# A nanobody against the loops of a DUF4160 protein

The surface this nanobody covers is made mostly of loops. One carries lysine, histidine and asparagine beside a valine and a proline, while another runs from a pair of acidic residues into a hydrophobic stretch. Both belong to the target, a bacterial DUF4160 domain-containing protein.

Target sequence: MPIISMFYGILIRMFFYDTDKHNVPHIHAEFQGDVGVYSIPDGELLAGKLPPKKQKMVVAWIAIHEDELLADWNLAANGKKPFTIRGLDQ

Starting nanobody: QVQLQESGGGLVQPGGSLRLSCAASGFALGNYFMSWVRQAPGEGREWVSSISRKGNRKYYADSVKGRFTIARDNVKNTLYLLMDSLKSDDTAVYYCARGFPELGSDSWGQGTQVTVSS

This is the structural model for those sequences.
């Protein structure tokens, strides 16, 4: 599962073989062992959790990069490696 | 004590319709992304549909898209699945779940049986 971004201790990952079971575009955000799964482009928490301040960062990052994230999801849906997206601290 | 209770299943002919309900207690439904999953005999669980907390985004598996409608009533604390144009392949136990099934839901109902047969 490739890392597509990182910022403030948060790792953002996207599966690129996972799309045939679920029609919910999403990313995985990991912070210090906690994992939250968030929809794109809306940033809805689908599963798990992150600390509230980290969640706010992830939701904001998703909103900033909606088009890039959806493009990455489309690549992943076709079995292609998603490209990296700049983090909030860049 | 978080509880989810499904109802509204039954025996129906192909082409028929059913409305499933999922009554939530012990938590406010409006704070959660909600899903329906189903399990046919001898098969694993299959994700069917999901709905955002506010109901502004609805998601469907390709196998049910255009035939099923997910809805929520956060005032009544109830999740719904409106099933139209039912086929034999829709025969399963239907469960409502809190969250997204890929990471494992932390709360599940007991299920309601839907049987589609002539």
């Amino acid at each position: 599962m490739p890392i597509i971004s990182m910022f403030y201790g948060i790792l953002i990952r996207m599966f690129f073989y996972d799309t045939d079971k679920h029609n919910v575009p999403h990313i995985h955000a990991e912070f210090q062992g906690d994992v939250g799964v968030y929809s794109i482009p809306d940033g809805e928490l689908l599963a798990g959790k992150l600390p509230p301040k980290k969640q706010k960062m992830v939701v904001a990052w998703i909103a900033i990069h909606e088009d890039e994230l959806l493009a990455d999801w489309n690549l992943a849906a076709n079995g292609k490696k998603p490209f990296t997206i700049r983090g909030l601290d860049q | 004590q978080v509880q989810l209770q499904e109802s509204g299943g039954g025996l129906v002919q192909p082409g028929g319709s059913l409305r499933l309900s999922c009554a939530a207690s012990g938590f406010a439904l409006g704070n959660y992304f909600m899903s329906w999953v189903r399990q046919a005999p001898g098969e694993g669980r299959e994700w069917v549909s999901s709905i955002s907390r506010k109901g502004n985004r609805k998601y469907y598996a390709d196998s049910v898209k255009g035939r099923f409608t997910i809805a929520r009533d956060n005032v009544k604390n109830t999740l719904y699945l409106l099933m139209d144009s039912l086929k034999s392949d829709d025969t399963a136990v239907y469960y409502c779940a809190r969250g997204f099934p890929e990471l494992g839901s932390d709360s599940w109902g007991q299920g309601t049986q839907v049987t589609v047969s002539s």

Every structure and binding outcome here comes from computation, not experiment. Residues are numbered sequentially along each chain, without an antibody numbering scheme. Each design is made from the best one so far, called the parent sequence, and is compared with it.

## The CDRs across the target's loops

The first design makes the replacement R57Y in the binder's CDR2, where R57 lies against the target's D42 and forms a salt bridge with it. The variant is predicted to bind worse, so the parent sequence stays. No reliable pose emerges for it, but tyrosine has no positive charge to offer the aspartate, which is a plausible cost.

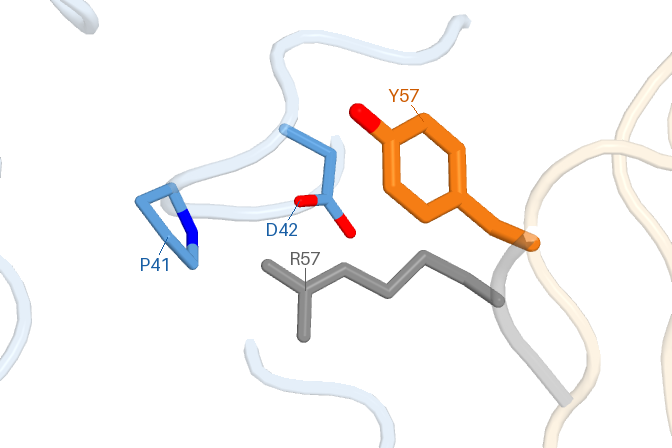
R57Y beside P41 and D42, with the old side chain in gray, the new one in orange and target residues in blue. In every panel, a dashed line is a polar contact in that particular model; some don't hold up in repeat predictions, and the text doesn't count them.

S52D+G99I+F100Y spans CDR2 and CDR3. Binder S52 and G99 only graze target E44 and L46, respectively, while F100 rests on H22, V24 and L46 and shares a backbone hydrogen bond with L46. This combination is predicted to bind far worse and is dropped. Its placement is uncertain, so a new acid near E44 and crowding near L46 remain only possible causes.

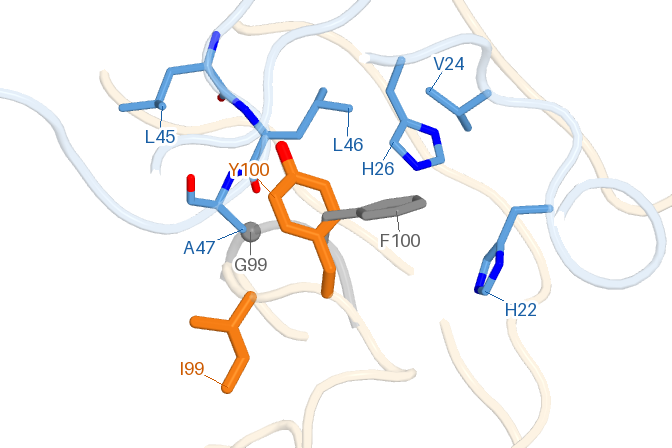
F100Y and G99I, overlaid on the parent's pose, near target H22, V24 and L46.

F33W+R53Y+F100I touches every CDR. Binder F33 sits on target E44 and L46, R53 holds E44 through packing, a salt bridge and a backbone hydrogen bond, and F100 covers H22, V24 and L46. The design is predicted to bind better and becomes the parent sequence.

W33 adds contact with target V24 and S39 and hydrogen bonds to E44. Y53 stays against E44 and bonds to the backbone of L45, while I100 keeps the phenylalanine's neighbors without its backbone bond. Elsewhere, binder R57 reaches P41 and L103 reaches H22 and L46, although W47 leaves V24. Broader packing may explain the gain, but this design alone cannot assign the credit.

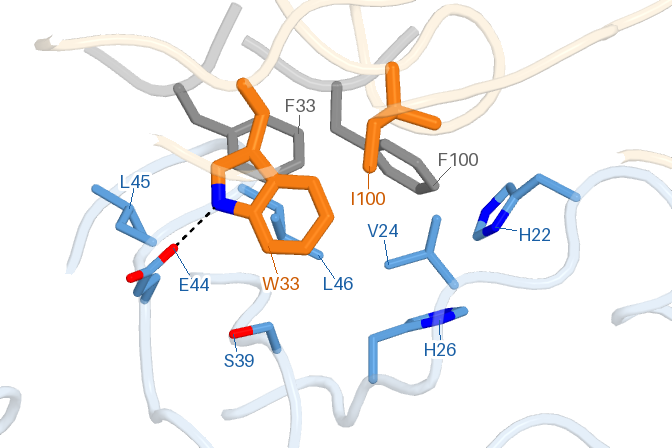
F33W and F100I with target H22, V24, S39, E44 and L46.

In Y53W+E102R, the binder residues replaced are the tyrosine bonded to target L45 and a CDR3 glutamate that leans on K21. Predicted to bind far worse, the pair is not kept. W53 still meets E44 but lacks the hydrogen bond, and R102 lies against H22. Either the missing bond or a positive charge near the target's lysine could be responsible.

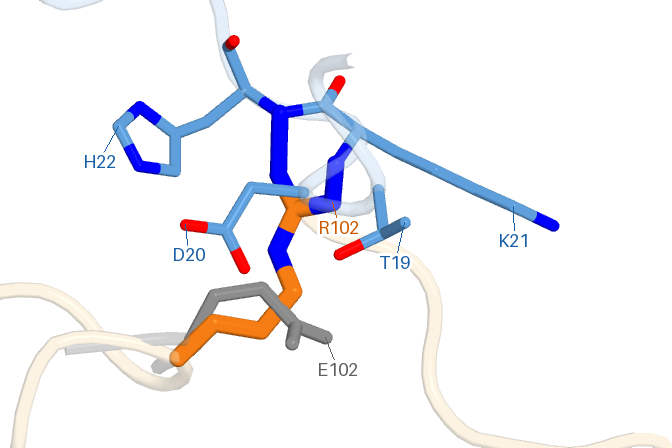
E102R beside target T19, D20, K21 and H22.

## CDR2 and the acidic loop

Y53F+R57E removes the hydroxyl from binder Y53, next to target E44 and L45, and reverses the charge of R57, which touches P41 and pairs with D42. The result is predicted to bind far worse. F53 still contacts E44 and L45 and makes a backbone hydrogen bond to E44, but E57 puts a negative charge beside D42. Binder I100 regains its backbone bond to L46, while Y60 loses its own to N23. Repulsion from D42 is the likeliest problem, though it is not tested alone.

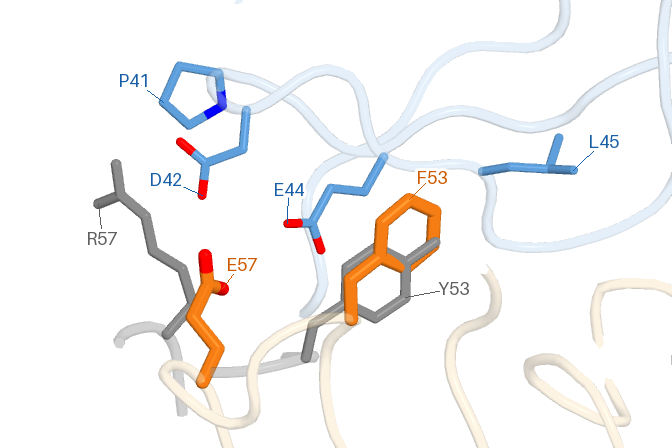
Y53F and R57E facing target P41, D42, E44 and L45.

From the same parent sequence, R57L puts a hydrophobic side chain in place of the arginine at target P41 and D42. It is predicted to bind far worse, and the model cannot place it with confidence. Leucine cannot form a salt bridge, which suggests that nonpolar bulk is no substitute for the arginine's charge and reach.

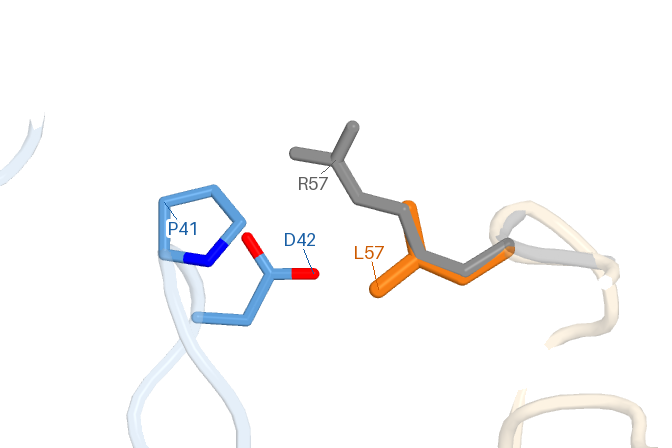
R57L, overlaid on the parent's pose, next to target P41 and D42.

Y53P+R57N+Y59Q rewrites much of CDR2, where Y53 meets target E44 and L45, R57 meets P41 and D42, and Y59 lies over V24 and P25. This design is also predicted to bind far worse. There is no dependable pose to inspect, but removing aromatic rings and a charge while proline constrains the backbone offers several possible reasons.

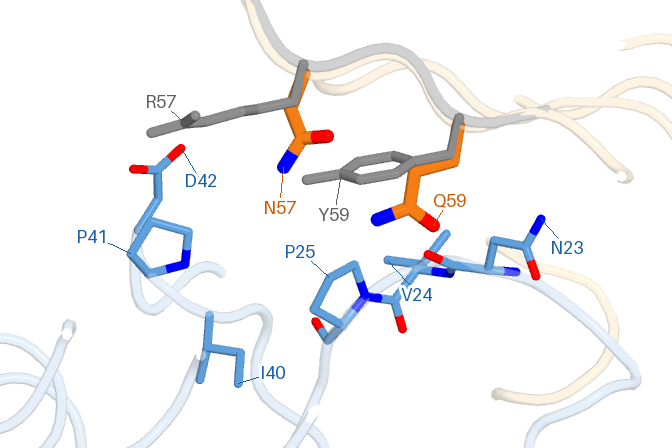
Y59Q and R57N, overlaid on the parent's pose, with target V24, P25, P41 and D42.

Y53K+R57F+E102D moves the binder's positive charge from the position facing target D42 to the one facing E44, and shortens the acid that touches K21. The parent sequence stands, because the variant is predicted to bind far worse. Its contacts are unresolved. One reading is that a lysine near E44 cannot make up for leaving D42 unpaired.

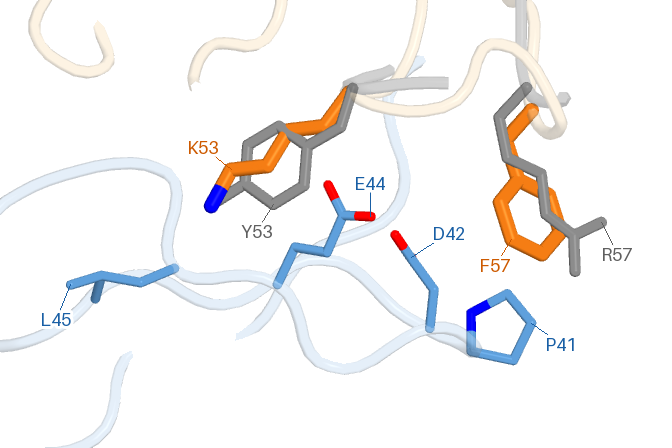
R57F and Y53K with target P41, D42, E44 and L45.

W33F+Y53R restores the starting residues at both positions. Binder W33 spans target V24, S39, E44 and L46 and hydrogen bonds to E44, while Y53 touches E44 and bonds to L45. This design is predicted to bind better and takes over as the parent sequence. F33 covers V24, E44 and L46, R53 recovers its salt bridge and backbone bond with E44, and I100 gains the backbone bond to L46. The restored charge pair probably helps, though the smaller ring may too.

The parent sequence now differs from the start only by F100I, so that replacement is favorable on its own. A compact, branched side chain seems to suit the patch formed by target H22, V24 and L46 better than a flat ring does.

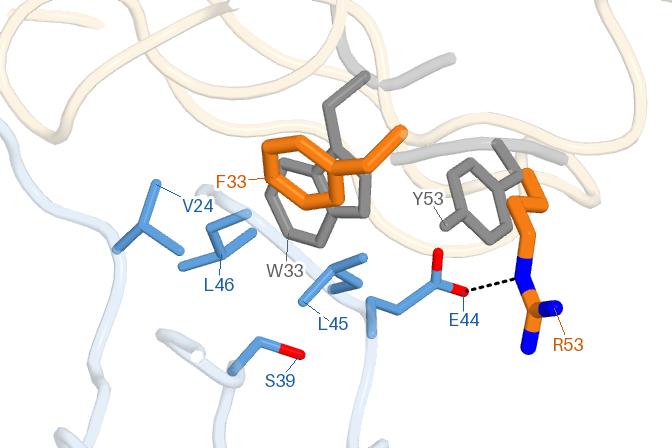
W33F and Y53R against target V24, S39, E44, L45 and L46.

## CDR3 and the hydrophobic stretch

G104I adds a side chain to a CDR3 glycine that only brushes target A47 and G48. The design is predicted to bind worse and is set aside. I104 does settle against A47, while binder E102 trades its salt bridge with K21 for a hydrogen bond to H22. These contacts do not clearly explain the loss, and the loop may simply benefit from glycine's flexibility.

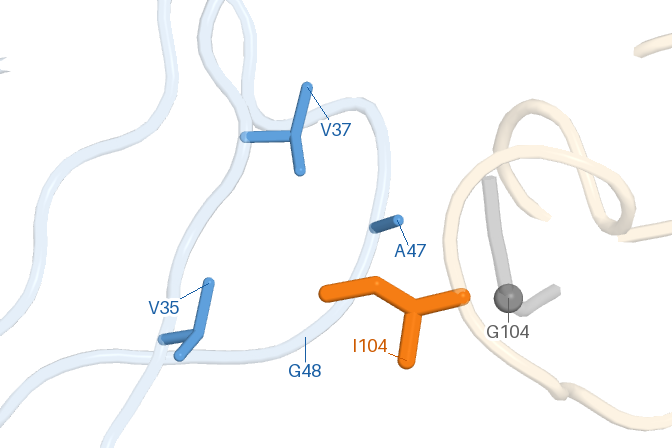
G104I near target V35, V37, A47 and G48.

S52P+R57N+G104R changes that same glycine, the binder serine at the edge of target E44, and the arginine on P41 and D42. Together these are predicted to bind far worse, with no trustworthy pose. Losing the arginine fits the earlier pattern, but proline in CDR2 or bulk in CDR3 could also contribute.

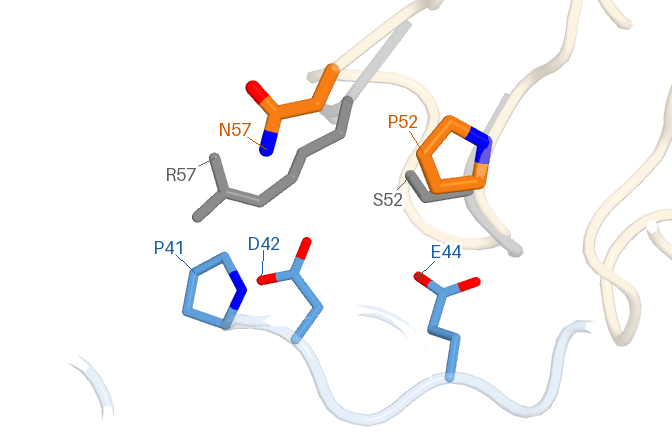
R57N and S52P beside target P41, D42 and E44.

With L103T, the CDR3 leucine resting on target L46 becomes smaller and more polar. This variant is predicted to bind worse, so the leucine stays. T103 makes only glancing contact with A47, and binder E102 again shifts from K21 to H22. The lost hydrophobic contact between the leucines is the simplest explanation.

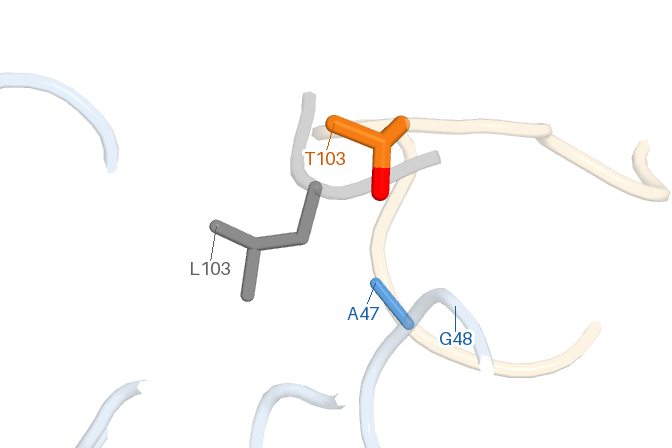
L103T near target A47 and G48, with the parent binder overlaid on the new pose.

Y59M+L103S alters the binder's contacts with target V24 and L46, respectively. The pair is predicted to bind far worse than the parent sequence. No firm pose is available, but serine would be expected to give up the leucine's packing, and methionine may cover V24 less well than a ring.

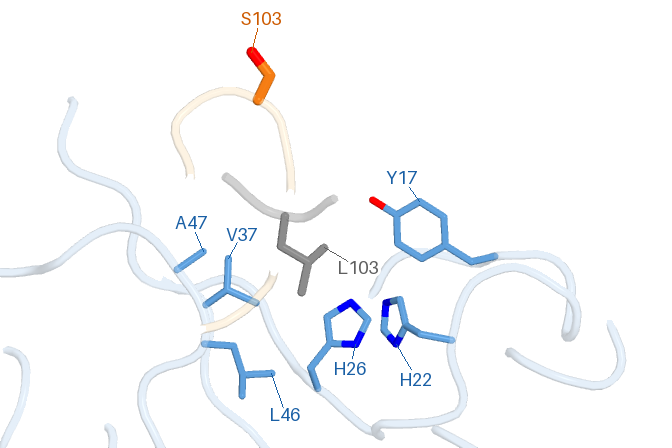
L103S, overlaid on the parent's pose, with target H22, V37, L46 and A47.

## Around the target's D42

S52N lengthens the CDR2 serine that lies just within reach of target E44. It is predicted to bind better and is carried into the parent sequence. N52 hydrogen bonds to D42, the aspartate that binder R57 already engages, probably because its amide reaches farther than serine's hydroxyl. That bond appears to outweigh the loss of binder F33's contact with E44, D62's hydrogen bond to N23 and E102's salt bridge with K21.

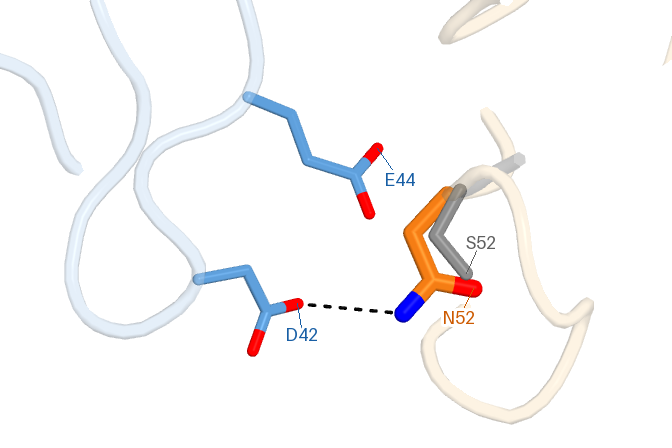
S52N with target D42 and E44.

R57K+Y59V replaces the binder arginine on target P41 and D42 with another positive residue, and the tyrosine on V24 with a smaller hydrophobic one. The design is predicted to bind far worse and is not kept. K57 retains the salt bridge but not the packing, and V59 only skims H22, N23 and V24. Binder N52 also loses its bond to D42, and framework residues W47 and Y60 let go of N23. Keeping the charge is apparently not enough here, although the effects of the two replacements cannot be separated.

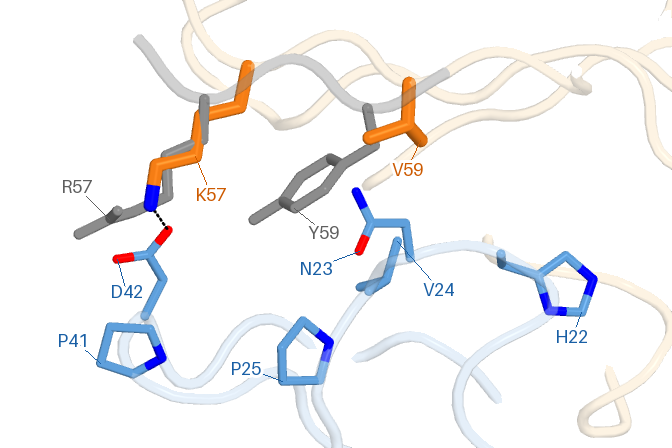
R57K and Y59V with target H22, N23, V24, P41 and D42.

R57G removes the binder side chain that lies along target P41 and pairs with D42. It is predicted to bind worse, leaving the parent sequence unchanged. G57 has no consistent contact with the target, and the return of binder F33 to E44 and D62 to N23 does not seem to compensate. The penalty is milder than for R57L, perhaps because N52 can still serve D42, but the parent sequences differ and the comparison is loose.

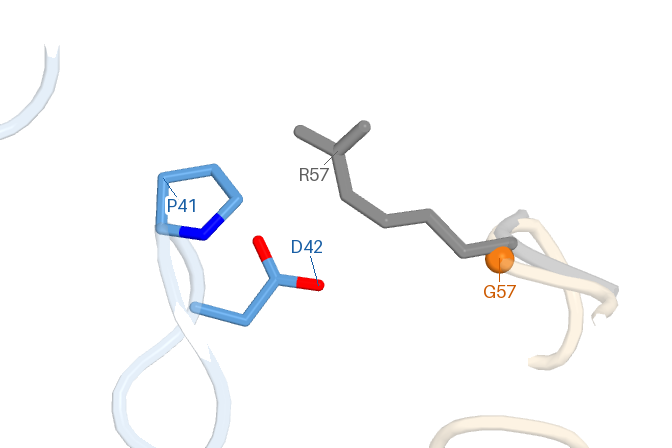
R57G beside target P41 and D42.

## The whole interface

The best design of the series carries S52N+F100I. It is predicted to bind far better than the start, and its modelled interface is moderately confident.

Final sequence: QVQLQESGGGLVQPGGSLRLSCAASGFALGNYFMSWVRQAPGEGREWVSSINRKGNRKYYADSVKGRFTIARDNVKNTLYLLMDSLKSDDTAVYYCARGIPELGSDSWGQGTQVTVSS

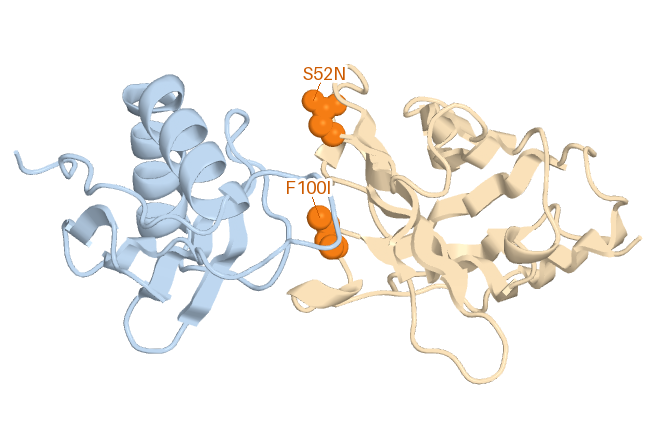
The final complex, with the target in pale blue, the binder in pale orange and the side chains changed by S52N and F100I as orange spheres.

On the target's acidic loop, the predictions favor positive charges and hydrogen bond donors from CDR2. Binder R57 has the strongest support: it both packs and pairs with D42, and every design that replaces it is predicted to bind worse. Asparagine at position 52 adds a hydrogen bond to the same aspartate. Arginine at 53 complements E44, though it is never varied alone.

Over target V24 and L46, the predictions favor hydrophobic side chains, with isoleucine ahead of phenylalanine at binder position 100 and leucine ahead of threonine at 103. The rings of binder F33 and Y59 complete this cover, on evidence from combined replacements only. Binder W47, Y60 and E102 meet the loop from K21 to N23.

The models argue against acidic or uncharged residues at binder position 57, small polar ones at 103, and bulk in place of G104. What they favor is a binder that meets the target's acids with arginine and an amide, and covers the neighboring hydrophobic patch with closely fitting nonpolar side chains.